# Fitting a Helical Minibinder to a KTSC Domain

The binding site on this KTSC domain-containing protein, from an unclassified Mesorhizobium, posed a problem of mixed chemistry. Aromatic side chains lay beside serine-rich loops and positively charged residues, so a binder had to meet oily, polar and charged surfaces within one small area.

Target sequence: MPSTSIRKMEYDLDRRTLSVWFVASGKRYEFEGVPPETFAAFRAAFAKGRYFNDHIRNNFRYRLVASDSDPG

Starting minibinder, 74 residues: DLMTKKEAFRKFSSFLDRFEKNGGTKESFETFVSDVKNLAREIDQNGDVSDSDKLILDSMFVDVWDDFFEKNPQ

Modelled complex:
Amino acid sequence: MPSTSIRKMEYDLDRRTLSVWFVASGKRYEFEGVPPETFAAFRAAFAKGRYFNDHIRNNFRYRLVASDSDPG
Amino acid sequence: DLMTKKEAFRKFSSFLDRFEKNGGTKESFETFVSDVKNLAREIDQNGDVSDSDKLILDSMFVDVWDDFFEKNPQ
Repeated sequence: MPSTSIRKMEYDLDRRTLSVWFVASGKRYEFEGVPPETFAAFRAAFAKGRYFNDHIRNNFRYRLVASDSDPG
Repeated sequence: DLMTKKEAFRKFSSFLDRFEKNGGTKESFETFVSDVKNLAREIDQNGDVSDSDKLILDSMFVDVWDDFFEKNPQ
């Protein structure tokens, strides 16, 4: 059963950049230097939120992407 | 004035406590989700909360969500 607490994820292979959108805040965070194999594991994870917390949150530089029109 | 990180985390904790004390039901979970979304909006509008603390709050919500759906699979 997939997690719905992460609304969306996108990965840019050329930039090695992972974007994650969270259901609660509606915010997008952009993580830098994420290896393709890490994204593949994240996408494949059964509990995506747990994977994020264990393997991504504290392991990569990131920024909060500002949005003027984030209606949800 | 501005909501501090200490206040933001305290509010999240109080919402989680209320959810658990209300029996952890689907209906109380929906209220919890609404409360956390309102908190996130308040932080955006009137918070002195770092980007890293905002991410921590989102990650805490993710943990609660995963736990709830593990106990209530579709």

The binder's third helix made most of the contacts, supported by its second. All structures and binding outcomes described here were computed, and none was measured. Each trial mutated the best design so far, called the reference, and its mutations were carried forward only if the prediction improved.

## Along the third helix

In trial 1, tryptophan 65 to tyrosine was evaluated for its effect on binding, and the prediction was neutral. Both rings rested against target Thr4 and Ser5, and tyrosine added a hydrogen bond to Thr4. An exposed hydrogen bond often just replaces one to water, which may explain the lack of gain. Tryptophan stayed.

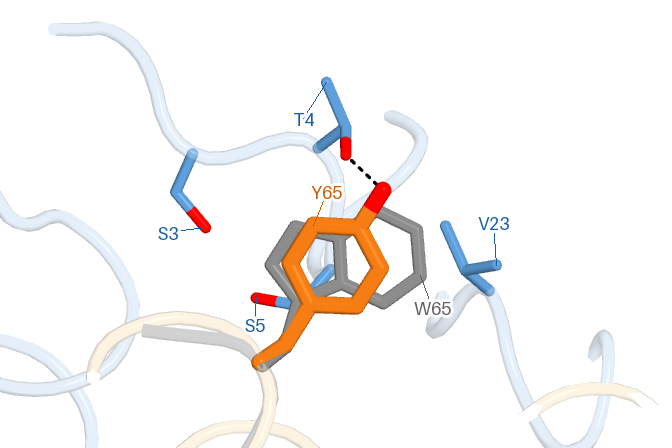
Tryptophan 65 to tyrosine, with the old side chain gray, the new one orange, and target Ser3, Thr4, Ser5 and Val23 blue. These views use one predicted model apiece and draw its polar contacts as dashes; the description keeps to bonds found in a majority of the models.

Trial 2, serine 59 to glycine with glutamate 70 to arginine, was a predicted loss for binding. Position 59 kept its backbone hydrogen bond to target Asn53, but position 70 traded a salt bridge with target Arg50 for a positive charge beside it. Repulsion was a plausible cause, although the pair did not isolate it. Neither mutation was kept.

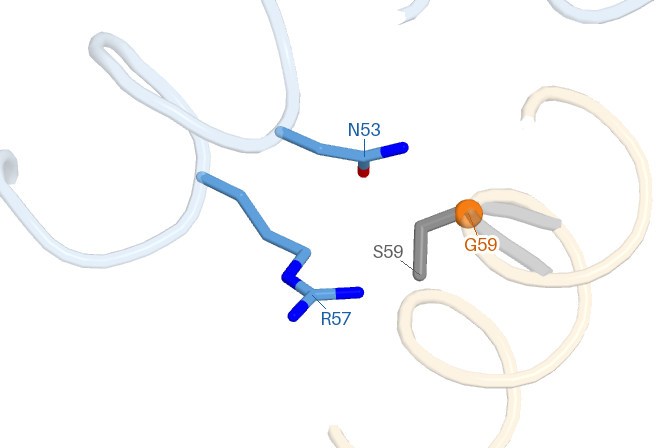
Serine 59 to glycine, near target Asn53 and Arg57.

After alanine 40 to lysine and leucine 55 to arginine in trial 3, the binder was expected to bind far more loosely. In the reference, Ala40 on the second helix touched target Ser25, while Leu55 sat in a pocket of target Phe22, Tyr29, Phe31, Phe52, Arg57 and Tyr62. The variant could not be placed reliably and was dropped. Burying a charge among those rings would probably be costly, though the lysine may also have contributed.

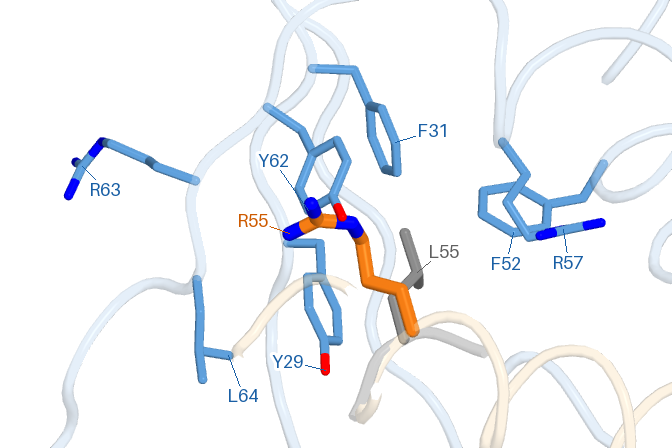
Leucine 55 to arginine, overlaid on the reference pose, with target Tyr29, Phe31, Phe52, Arg57 and Tyr62.

## The rim of the interface

In trial 4, phenylalanine 69 to glutamate left the binder's modelled hold as it was. Near the end of the third helix, the ring had leaned on target Met1, whereas glutamate only grazed target Ser3. The ring's contact apparently mattered little, and the reference stood.

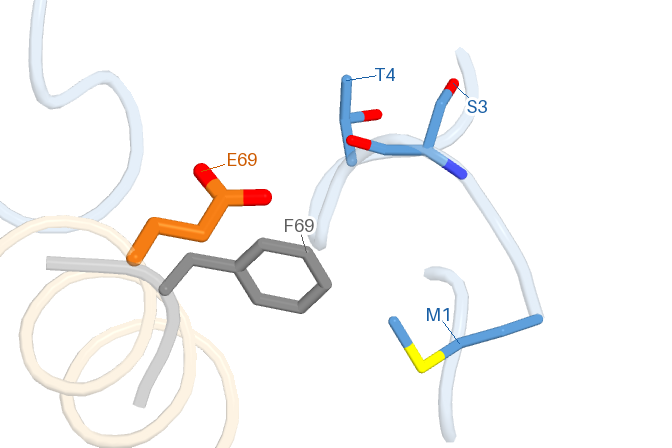
Phenylalanine 69 to glutamate, near target Met1, Ser3 and Thr4.

Introduced together in trial 5, glutamine 45 to arginine and phenylalanine 69 to tyrosine conserved the predicted affinity. Position 45, on the second helix, had no lasting target contact in either form. Tyrosine kept the contact with target Met1 and added Ser3, again suggesting a tolerant position. Neither mutation was adopted.

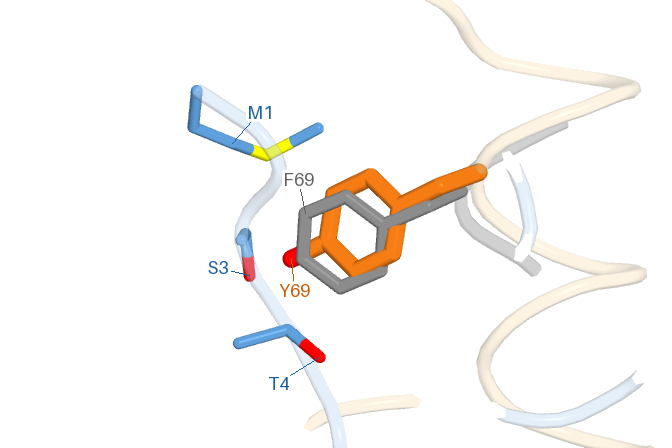
Phenylalanine 69 to tyrosine, near target Met1, Ser3 and Thr4.

Trial 6 assessed isoleucine 56 to threonine, and the computed call was neutral. Isoleucine had only brushed target Arg57. Threonine hydrogen-bonded to it, as did binder Ser59, while binder Leu55 lost its contact with that arginine. These changes may have offset one another, and isoleucine remained.

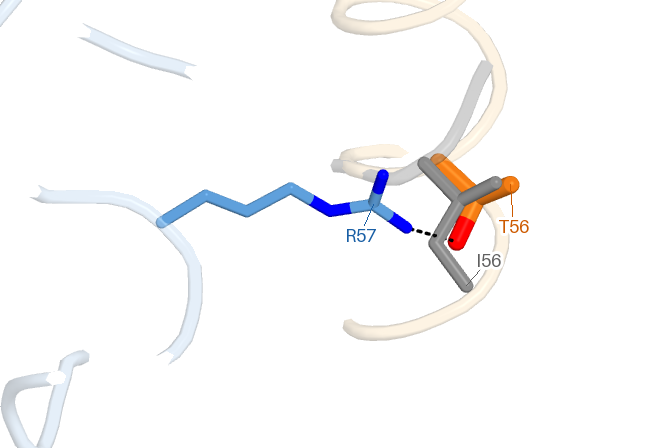
Isoleucine 56 to threonine, beside target Arg57.

## The target's Ala24 loop and nearby strands

Trial 7, alanine 40 to phenylalanine with aspartate 51 to proline, was a predicted gain for binding. Phenylalanine covered target Ala24 as well as Ser25. Proline kept position 51 against target Leu64, and its backbone gained a hydrogen bond to target Tyr29. The ring may have buried more surface, and proline may have steadied the start of the third helix, but their effects were not separated. Both entered the reference.

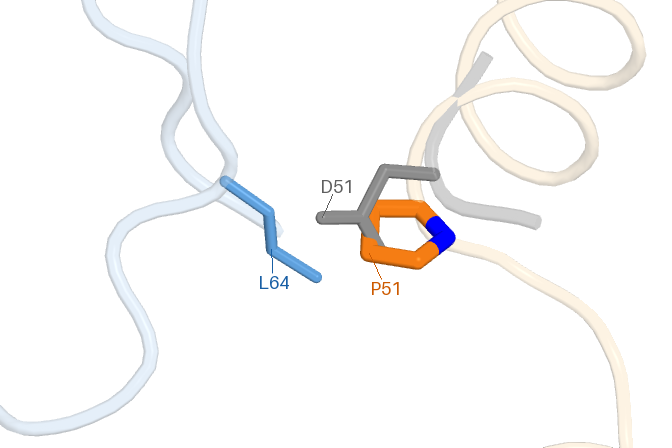
Aspartate 51 to proline, beside target Leu64.

After lysine 37 to isoleucine in trial 8, the binder was predicted to bind tighter. This second-helix position went from touching target Val23 and Ala24 to touching Ala24 alone, while binder Val33 reached target Pro2 and binder Asp66 reached target Ala47. A compact nonpolar side chain plausibly suited this patch better than a flexible, charged one. Ile37 was carried forward.

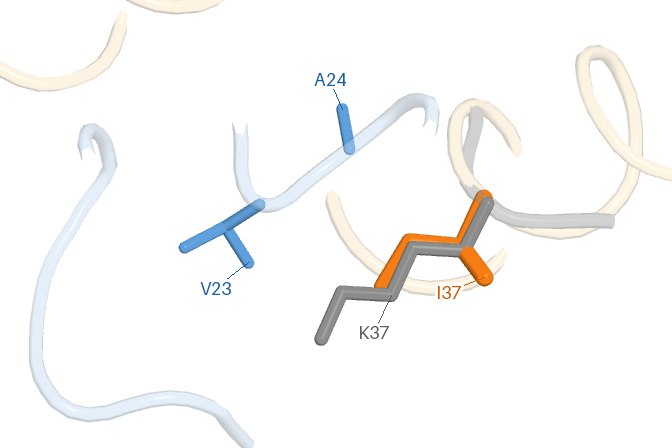
Lysine 37 to isoleucine, with target Val23 and Ala24.

## The aromatic pocket and its surroundings

In trial 9, leucine 55 to methionine and glutamate 70 to arginine left the modelled hold far looser. Methionine touched the same pocket residues as leucine, while the arginine again faced target Arg50, and the contacts newly gained in trial 8 disappeared. Charge repulsion probably contributed, and methionine's flexibility may have added a cost. Both were discarded.

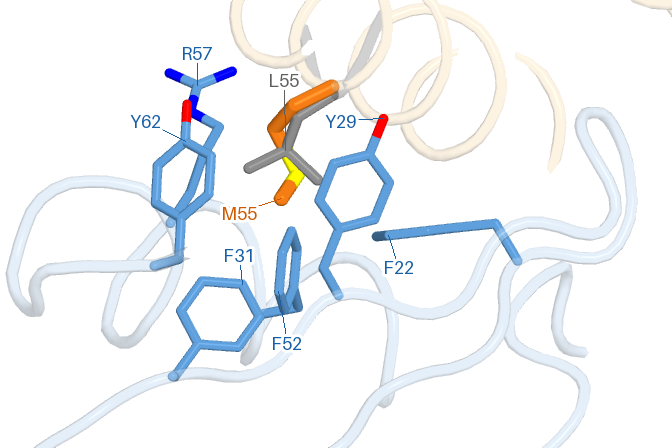
Leucine 55 to methionine, among target Phe22, Tyr29, Phe31, Phe52, Arg57 and Tyr62.

Introduced in trial 10, valine 33 to tryptophan and valine 62 to isoleucine compromised the predicted affinity. Position 33 exchanged target Pro2 for Val23. Binder position 62 kept target Phe22 and Gly49 but exchanged Ser5 for Asn53, and binder Asp66 lost a hydrogen bond to the backbone of target Gly49. Either larger side chain might have shifted the fit, and neither was retained.

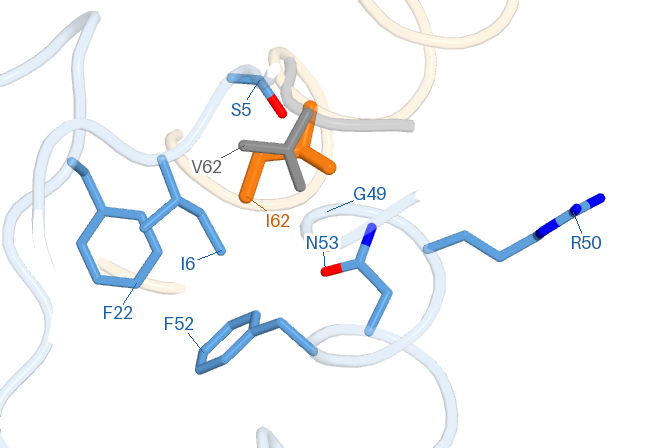
Valine 62 to isoleucine, with target Ser5, Phe22, Gly49 and Asn53.

Trial 11 evaluated leucine 55 to phenylalanine with phenylalanine 61 to tyrosine, and the prediction was unfavorable. The ring at 55 reached the same pocket residues as leucine, while position 61 kept target Ala24 but lost Ser5. A new salt bridge from binder Asp63 to target Arg57 did not rescue the pair. Crowding in the pocket or an awkward hydroxyl could have been responsible, and the reference was unchanged.

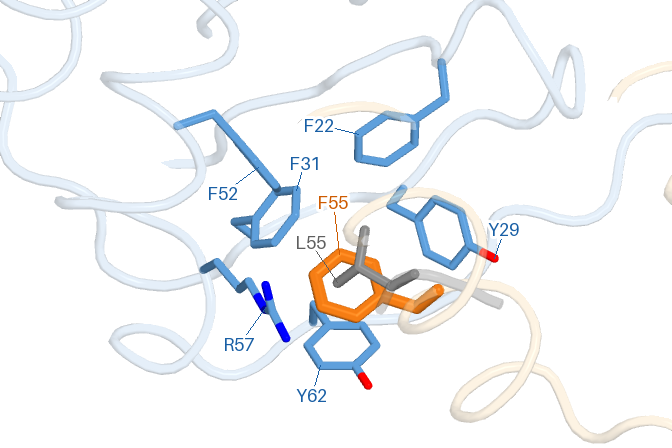
Leucine 55 to phenylalanine, among target Phe22, Tyr29, Phe31, Phe52, Arg57 and Tyr62.

Trial 12, phenylalanine 61 to alanine, was a loss for computed binding. The ring had lain against target Ser5 and Ala24, which the methyl group scarcely reached, and binder Val62 also lost touch with Ser5. This single mutation suggested that bulk at 61 helped bridge the two target loops. Phenylalanine stayed.

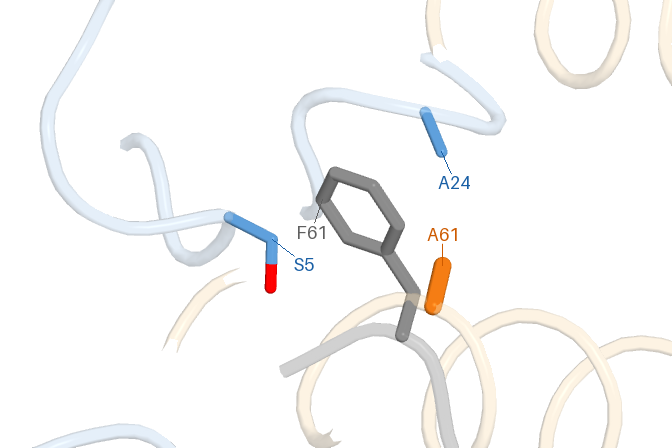
Phenylalanine 61 to alanine, with target Ser5 and Ala24.

After lysine 54 to alanine in trial 13, the binder was expected to bind far more loosely. Lysine had only skimmed target Tyr29 and Leu64, whereas alanine touched target Lys27 and made a backbone hydrogen bond to Tyr29. These local contacts did not explain the loss. Farther away, binder Phe29, Glu30 and Val33 lost their contacts with target Met1 or Pro2, hinting at a shifted pose. Lysine was retained.

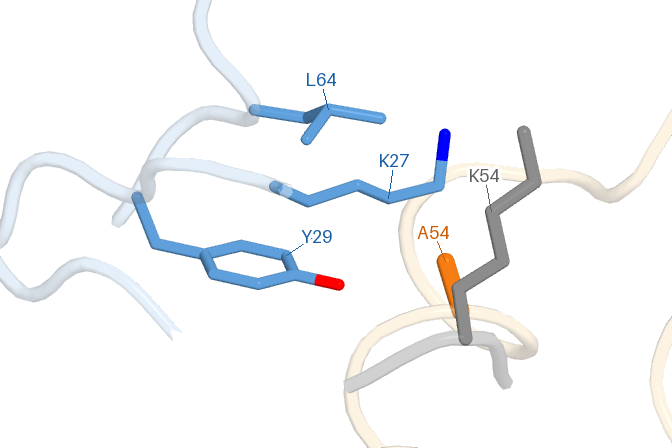
Lysine 54 to alanine, near target Lys27, Tyr29 and Leu64.

In trial 14, serine 59 to glycine and valine 62 to leucine made the predicted hold tighter. Glycine gave up a hydrogen bond to target Arg57 but kept the backbone bond to Asn53. Leucine preserved valine's contacts with target Ser5, Phe22 and Gly49 and added Ile6 and Phe52. Branching farther from the backbone than valine or isoleucine may have let it reach this nonpolar surface, though neither mutation was tested alone. Both joined the reference.

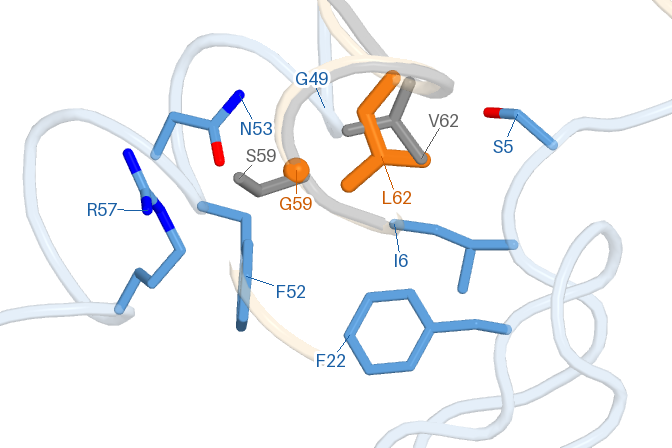
Valine 62 to leucine and serine 59 to glycine, with target Ser5, Ile6, Phe22, Gly49, Phe52, Asn53 and Arg57.

## Across both contact helices

Introduced in trial 15, phenylalanine 40 to methionine and glutamate 70 to lysine severely compromised the predicted affinity. Methionine still covered target Ala24 and Ser25, but lysine lost the salt bridge to target Arg50 and found no stable partner. This fitted the earlier losses with a positive residue at 70, although each involved a second mutation. The pair was dropped.

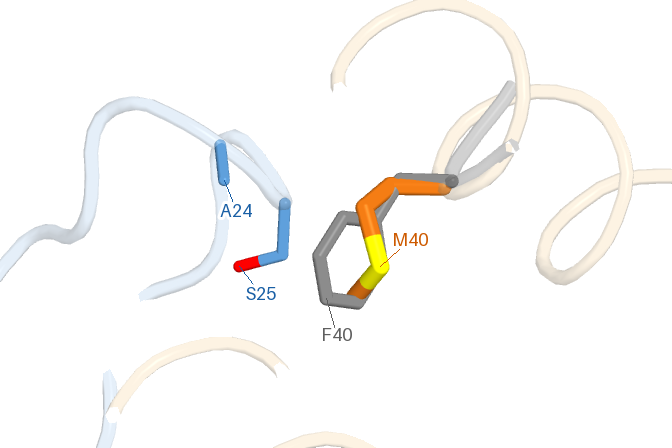
Phenylalanine 40 to methionine, with target Ala24 and Ser25.

Trial 16 tested serine 52 to leucine with leucine 55 to asparagine, and the computed call was strongly unfavorable. Binder Ser52 had made only glancing contact with target Tyr62, whereas Leu55 had filled the aromatic pocket. No dependable pose emerged, and the variant was set aside. A polar amide would probably suit that pocket poorly, but an effect from position 52 could not be excluded.

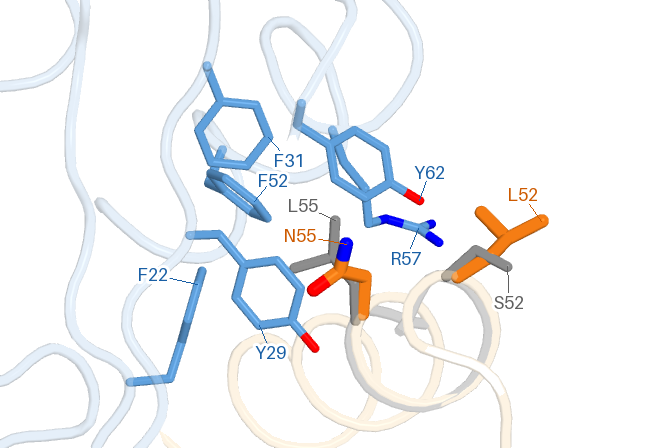
Leucine 55 to asparagine and serine 52 to leucine, overlaid on the reference pose, with target Phe22, Tyr29, Phe31, Phe52, Arg57 and Tyr62.

Trial 17, glutamate 30 to lysine, was predicted to be binding-neutral. Both side chains lay against target Met1 from the second helix. Reversing the charge presumably mattered little because this contact relied on packing. Glutamate remained.

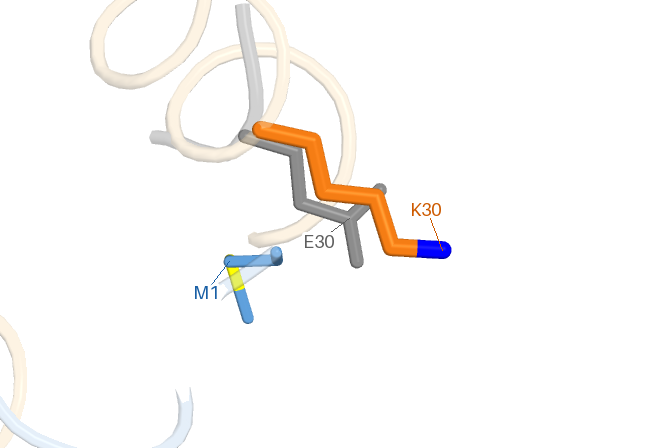
Glutamate 30 to lysine, beside target Met1.

After phenylalanine 40 to serine and leucine 62 to glutamine in trial 18, the modelled binding was far looser. Serine touched target Ser25 but not Ala24, glutamine lost target Ser5 and Phe52, and binder Asp58 lost its hydrogen bond to the backbone of target Ser25. Both mutations replaced nonpolar packing with polar groups, so either could have contributed. Neither was kept.

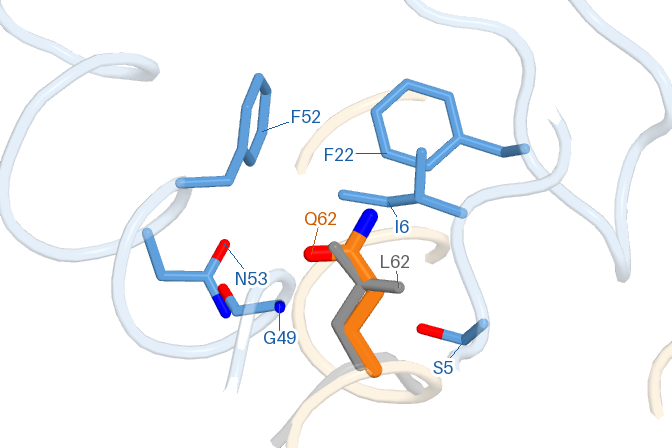
Leucine 62 to glutamine, with target Ser5, Ile6, Phe22, Gly49, Phe52 and Asn53.

## The interface as a whole

The best design overall came from trial 14. It carried lysine 37 to isoleucine, alanine 40 to phenylalanine, aspartate 51 to proline, serine 59 to glycine and valine 62 to leucine. Its interface was modelled with confidence, and it was predicted to bind far better than the starting design.

Final sequence: DLMTKKEAFRKFSSFLDRFEKNGGTKESFETFVSDVINLFREIDQNGDVSPSDKLILDGMFLDVWDDFFEKNPQ

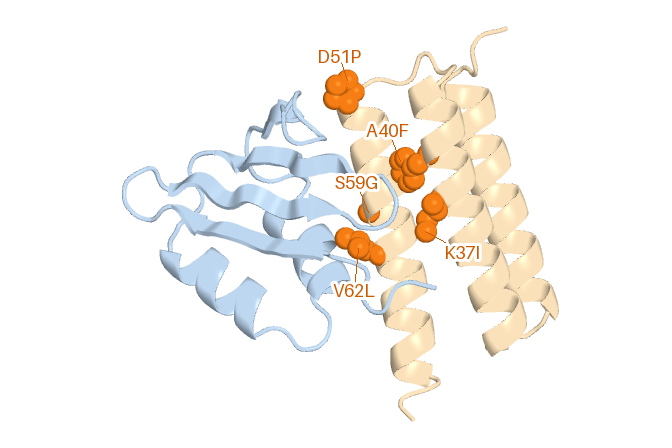
The final complex, with the target pale blue, the binder pale orange, and side chains that differ from the start as orange spheres.

The predictions favored a nonpolar center, with binder Leu55 in the aromatic pocket and Leu62, accompanied by Gly59, reaching target Ile6 and Phe52. Around target Ala24 they favored hydrophobic side chains, namely binder Ile37, Phe61 and Phe40, the last introduced together with Pro51 beside the target's strands.

Acidic binder residues framed that center. Asp44 paired with target Lys27 and Glu70 with target Arg50, while Asp58, Asp63 and Asp66 supplied hydrogen bonds, though of these only Glu70 was mutated. Binder positions 30, 45, 56, 65 and 69 tolerated the substitutions tried.

Single mutations argued against trimming binder Lys54 or Phe61 to alanine. With less certainty, because the mutations came in pairs, the predictions favored keeping leucine at 55 and avoiding both polar side chains at 40 and 62 and a positive charge at 70.